The target was ArsD, the arsenical resistance operon trans-acting repressor from Lactobacillales.

Target sequence: MINIIYYIKENDLPVFRSNEFEAFKVIHDKEYQKNYKLLKEIEFETIVQYVSEDNKNIKNKNVKVLLECNLDLLPIVTINEKIVCKKRILSLEELSELLDIGFSIQEDNL

Its site joined a largely acidic helix (E93, E94, E97, L98) with strand residues (I2, I79, K82, I83, V84, K86) and loop residues (N80, R88, L90, D100). The binder was a 114-residue nanobody, numbered sequentially along its chain.

Starting sequence: QVQLVESGGGLVQAEGSLRLSCLVSGDIDSLIIMGWYRQAPGKQREFVARITFDDGTKYADSVRGRFTISKDNSKKTLYLQMGSLQPEDTAVYYCRLLDGGTYWGQGTQVTVSS

In silico complex, binder last:
Amino acid sequence: MINIIYYIKENDLPVFRSNEFEAFKVIHDKEYQKNYKLLKEIEFETIVQYVSEDNKNIKNKNVKVLLECNLDLLPIVTINEKIVCKKRILSLEELSELLDIGFSIQEDNL
Amino acid sequence: QVQLVESGGGLVQAEGSLRLSCLVSGDIDSLIIMGWYRQAPGKQREFVARITFDDGTKYADSVRGRFTISKDNSKKTLYLQMGSLQPEDTAVYYCRLLDGGTYWGQGTQVTVSS
């Protein structure tokens, strides 16, 4: 099981690059996750956790420590409890390499 | 601005060894995905090896068992230990960093003589 958790500041308007937003949509798609399991024989799961000054119920110790200093480090993404990026989300290319898959987008292969 | 600088290339005899280094400099968060590619004269650039943030590795079949990729996050440096070198390993070797976008180094020449 591969666990991907997106920590996003609640009520913030995060600026996503277009390839980051496309990757975000694809990996949160339940049908995509089902097909991944059939192809790779390994599951992955995506979770979005919204974070605010009033709601910091974070189980990941490393993320909790970082966000105690300030919430400006959001968004944060973890894979299997390890922080992989801060102040941005994963790009399509990064997810392709980390999940060992190709994403189908116009004119490019990953 | 991120820059990648390869070093450690050179001329070596068959069955010899070399260690390539790639120093990453500039404003960068983490070394999530780094790799080595190579390009021999008249050929397309081909994958050699890559390493992920959790030390997951992949190797091209042609180098598996002879090459070892590693990194040192504190020094922001990627390594390629190349052993049992053969003339077909002759190429320009490029460092690649994937961190939001793709960054390439200038390349370092490796020449293996028989």

All structures and effects on binding were computed, not measured. Each mutant was made from, and compared with, the best design so far, called the reference.

## Mutant 1: L98Y

L98Y in the binder's CDR3 likely gave a poorer binder than the reference. Leucine had packed against target E93, E94 and E97. The mutant could not be placed confidently, perhaps because the ring was too bulky for this helix face.

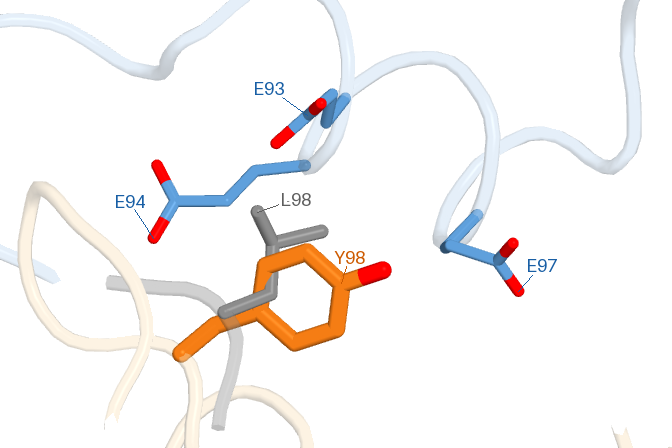
L98Y by target E93, E94 and E97, with the old side chain gray, the new orange and target residues blue. Only one of the repeated predictions is pictured each time, with dashes for its possible hydrogen bonds; a bond that most other predictions lack is treated as absent in the text.

## Mutant 2: G100M

G100M was predicted to lower affinity sharply. The backbone of this CDR3 glycine had hydrogen-bonded to target E94, an approach that may leave no room for a side chain. No reliable pose emerged with methionine.

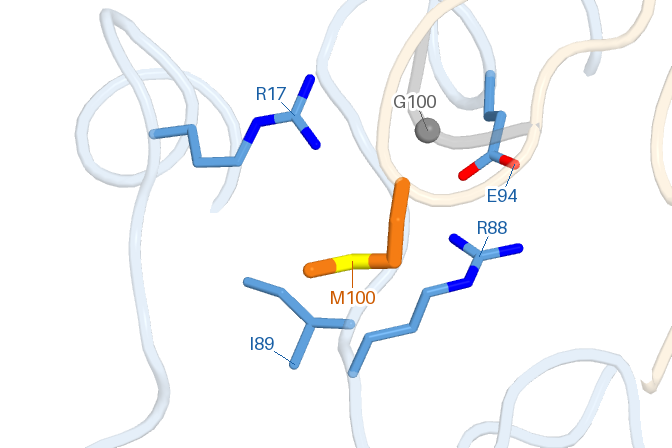
G100M by target R17, R88, I89 and E94.

## Mutant 3: R96S

Once R96S was introduced, modelled binding became much weaker. Serine lacked the charge for the CDR3 arginine's salt bridge to target E97, a plausible anchor, and the binder's placement became uncertain.

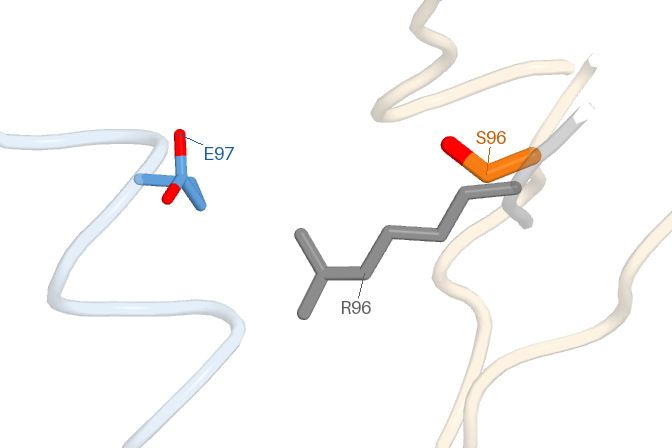
R96S by target E97.

## Mutant 4: L98P

Introduced into the reference, L98P produced a large predicted loss in binding. No dependable pose replaced leucine's packing against target E93, E94 and E97. Proline, like tyrosine, probably fitted poorly, and may also have distorted CDR3.

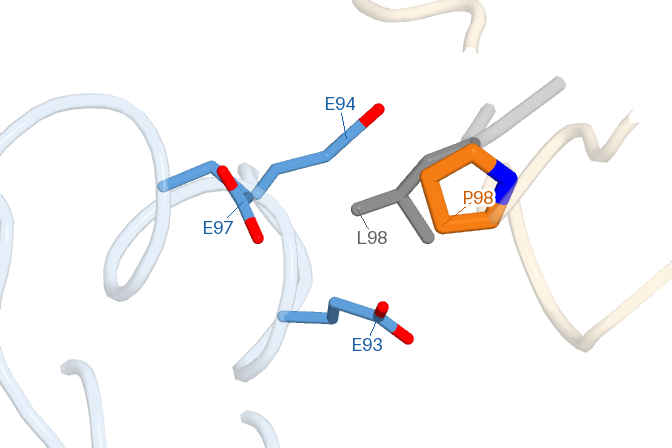
L98P by target E93, E94 and E97.

## Mutant 5: F53G/T102M

For F53G/T102M, binding was expected to fall steeply. F53 in CDR2 had rested on target K82, V84 and L98, whereas T102 in CDR3 only grazed target E93. Lost hydrophobic packing was a plausible cause, but the pose was uncertain and neither swap was tested alone.

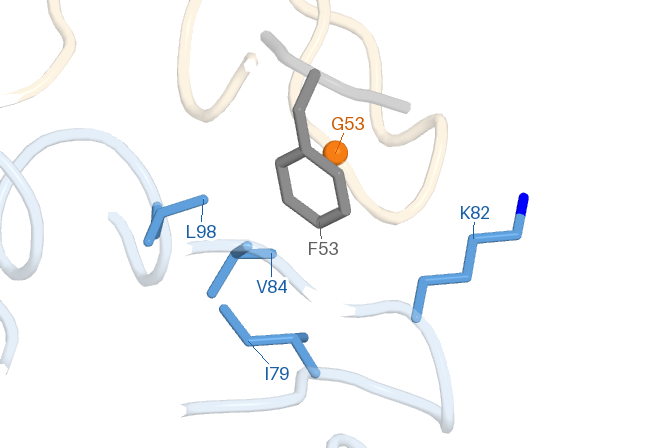
F53G by target I79, K82, V84 and L98.

## Mutant 6: I32L/D54S

I32L/D54S likely gave a better binder and became the reference. In CDR1, leucine kept isoleucine's contacts with target V84 and L98 and also reached E94. In CDR2, aspartate had brushed target K82, while serine made no steady contact. Binder R50 gained a hydrogen bond to the backbone of target E97, and binder R96 lost its salt bridge to that residue. Broader packing may have helped, though the swaps' effects could not be separated.

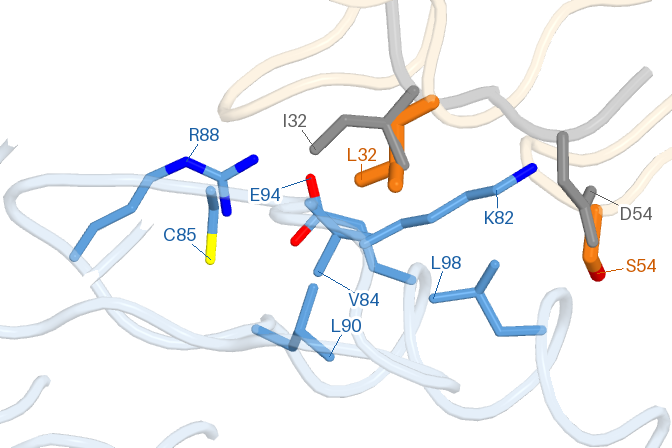
I32L/D54S by target K82, V84, E94 and L98.

## Mutant 7: I33L

I33L was computed to be strongly affinity-lowering. Both isomers at this CDR1 position packed against target E94, E97 and L98, so the contacts did not explain the loss.

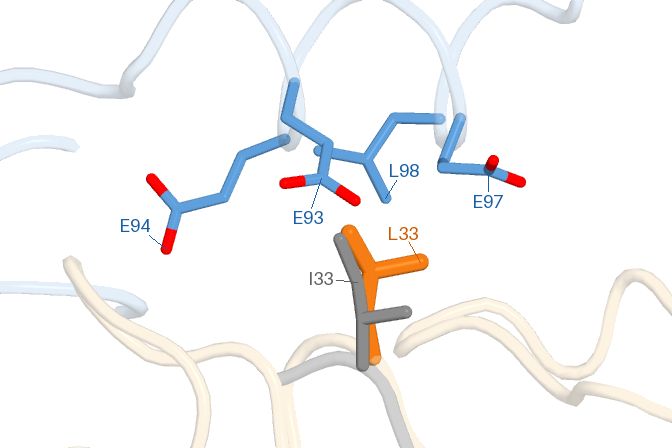
I33L by target E93, E94, E97 and L98.

## Mutant 8: G100L

With G100L, predicted binding became far weaker. Glycine's backbone bond to target E94 gave way to an uncertain pose, again suggesting that a side chain crowded this position.

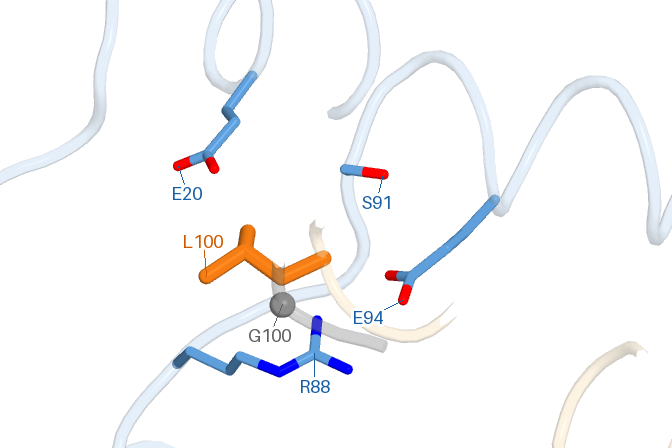
G100L by target E20, R88, S91 and E94.

## Mutant 9: L32S

L32S produced a loss in modelled binding. Leucine had spanned target V84, E94 and L98, while serine scarcely reached V84. The small polar group presumably left this hydrophobic patch poorly covered.

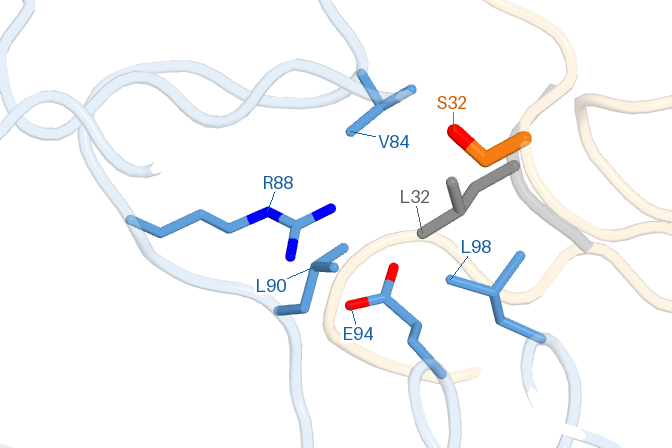
L32S by target V84, L90, E94 and L98.

## Mutant 10: R96S/G100F

For R96S/G100F, binding was expected to drop sharply. In the reference, binder R96 formed a salt bridge with target E93, and G100 hydrogen-bonded to target E94. The mutant had no trustworthy pose, consistent with earlier single swaps at both positions.

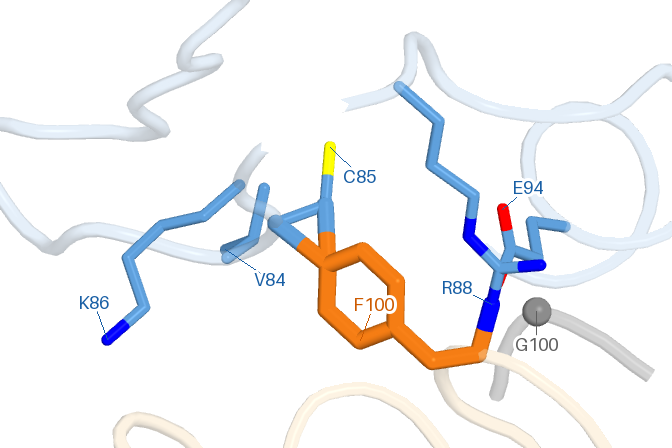
G100F by target V84, K86, R88 and E94.

## Mutant 11: G100V

G100V likely gave a much poorer binder than the reference. Even the smaller valine left no reliable pose, suggesting that the backbone bond to target E94 depended on glycine's minimal size or its freedom to adopt unusual backbone angles.

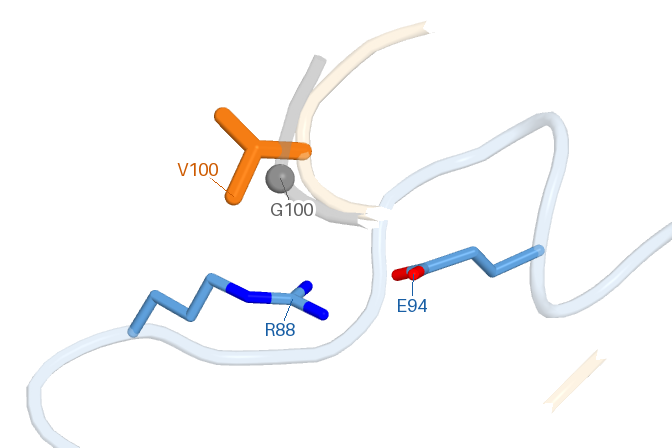
G100V by target R88 and E94.

## Mutant 12: F53Q

F53Q was predicted to roughly preserve affinity and was not carried forward. Glutamine lost the ring's packing against target V84 and L98 but still lay against K82. It added a hydrogen bond from its own backbone to target K82 and another to the backbone of target I83, which may have offset the loss.

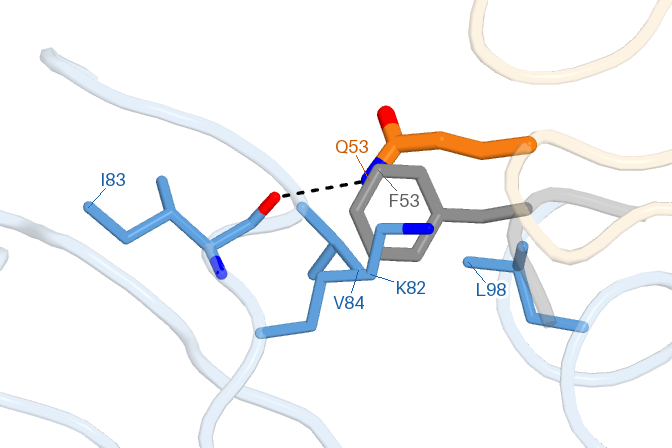
F53Q by target K82, I83, V84 and L98.

## Mutant 13: I33R

Once I33R was introduced, computed binding weakened greatly. Isoleucine had sat against target E94, E97 and L98, and the mutant could not be positioned confidently. Despite the nearby acids, shape seemed to matter more here than opposite charge.

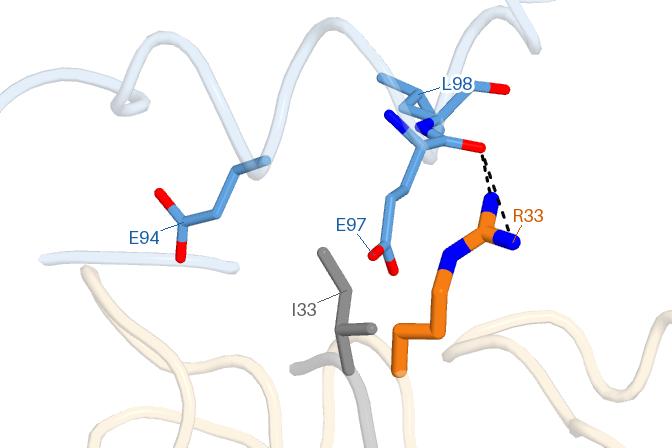
I33R by target E94, E97 and L98.

## Mutant 14: D99Q

D99Q produced a large predicted gain in binding and entered the reference. The CDR3 aspartate had formed a salt bridge with target R88 but lay close to the like-charged target E94. Neutral glutamine hydrogen-bonded to target R88 and the backbone of V84, probably relieving repulsion while retaining a polar link.

In CDR1, D29 gained packing against target C85 and a hydrogen bond to the backbone of target K86, and S30 bonded to the backbone of target V84. Binder K58 lost its salt bridge to target D100.

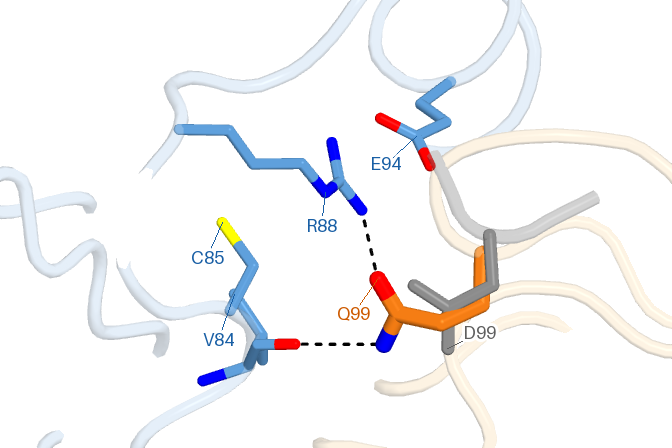
D99Q by target V84, C85, R88 and E94.

## Mutant 15: S54K

For S54K, binding was expected to fall markedly. Serine had skimmed target I2 and I79, lysine skimmed I79 and N80, and binder S30 lost its packing against target V84. These small changes did not account for so large an effect.

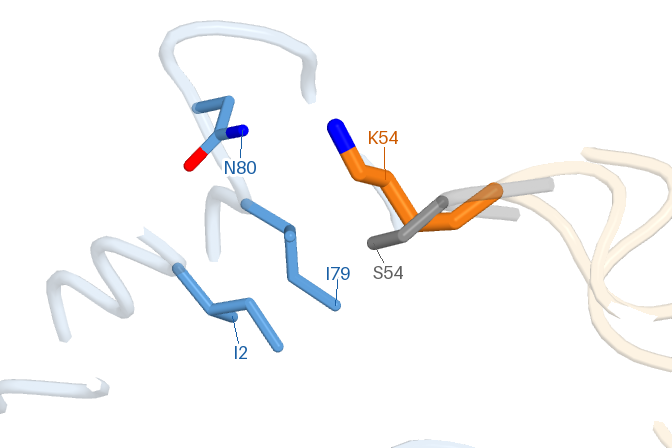
S54K by target I2, I79 and N80.

## Mutant 16: F53V

F53V likely gave a better binder and became the reference. Valine packed against target I79, K82 and V84, as phenylalanine had by this stage. In CDR1, D27 gained a salt bridge to target K86, while D29 and S30 gained packing against target I83 and K82, respectively. The three CDR1 contacts that had arrived with D99Q were lost. The smaller side chain may have let the neighbouring loop settle differently along the strand.

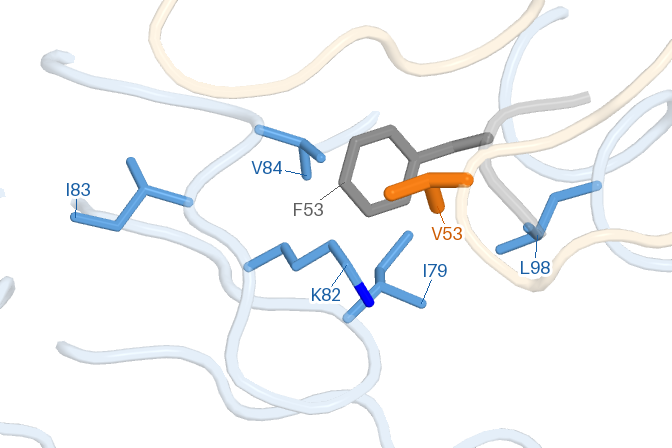
F53V by target I79, K82, I83, V84 and L98.

## Mutant 17: V53M/L98I

V53M/L98I was predicted to be strongly affinity-lowering. Methionine kept valine's partners, but binder I98 retained only target E93, losing E94 and E97. Binder D29 and S30 lost contacts with the target strand, although R50 gained a salt bridge to target E97 and S54 packed against target I2. Reduced helix coverage may have contributed, but neither swap was isolated.

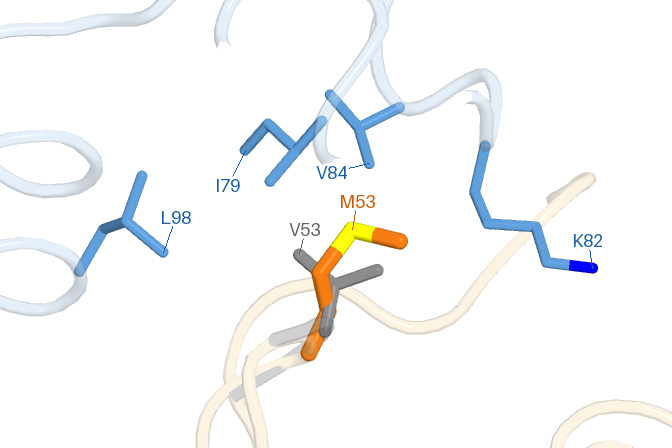
V53M by target I79, K82, V84 and L98.

## Mutant 18: I33F

With I33F, modelled binding became much weaker. The ring still met target E94, E97 and L98, but binder S30, L32 and T52 lost packing against target K82, L90 and L98, respectively. Its bulk may have displaced them, and new polar contacts from binder R50 and S54 apparently did not compensate.

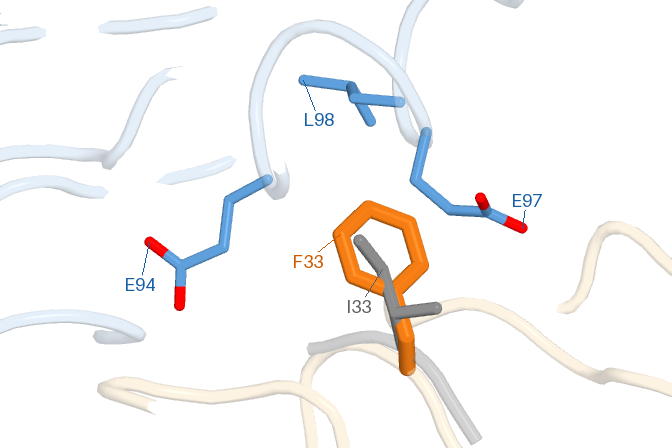
I33F by target E94, E97 and L98.

## Mutant 19: L32I/I33T

Introduced into the reference, L32I/I33T produced a predicted loss in binding. Binder position 32 lost target L90, position 33 kept only target E97, and binder D27 lost its salt bridge to target K86. These losses plausibly outweighed new contacts from binder D29, R50 and S54, though neither swap could be singled out.

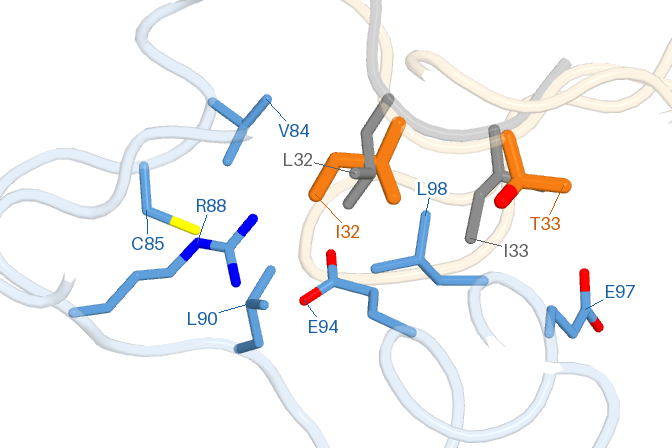
L32I/I33T by target V84, L90, E94, E97 and L98.

## The final design

The best design was mutant 16, carrying I32L/F53V/D54S/D99Q. It was predicted to bind far better than the start, with a confidently modelled interface.

Final sequence: QVQLVESGGGLVQAEGSLRLSCLVSGDIDSLLIMGWYRQAPGKQREFVARITVSDGTKYADSVRGRFTISKDNSKKTLYLQMGSLQPEDTAVYYCRLLQGGTYWGQGTQVTVSS

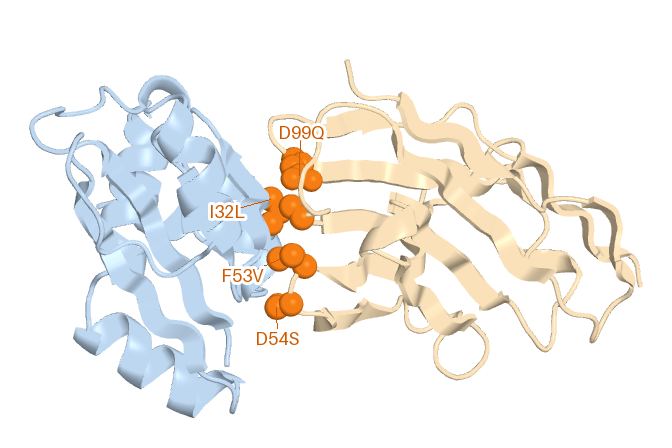
The final complex, with the target pale blue, the binder pale orange and the I32L/F53V/D54S/D99Q side chains as orange spheres.

The predictions favored an aliphatic core on the binder: L32 against target V84, L90 and E94, I33 and L98 against the helix, and V53 against target I79, K82 and V84. Opposite charges flanked it, with binder R96 pairing with target E93 and E97, D27 with target K86, and K58 once more with target D100. Hydrogen bonds ran from binder S30 and neutral Q99 to the strand's backbone, and from the backbone of G100 to target E94.

The predictions disfavored every replacement tried for binder I33, R96, L98 and G100, even the conservative I33L. They also argued against serine at binder position 32, lysine at 54, and a negative charge at 99 beside target E94.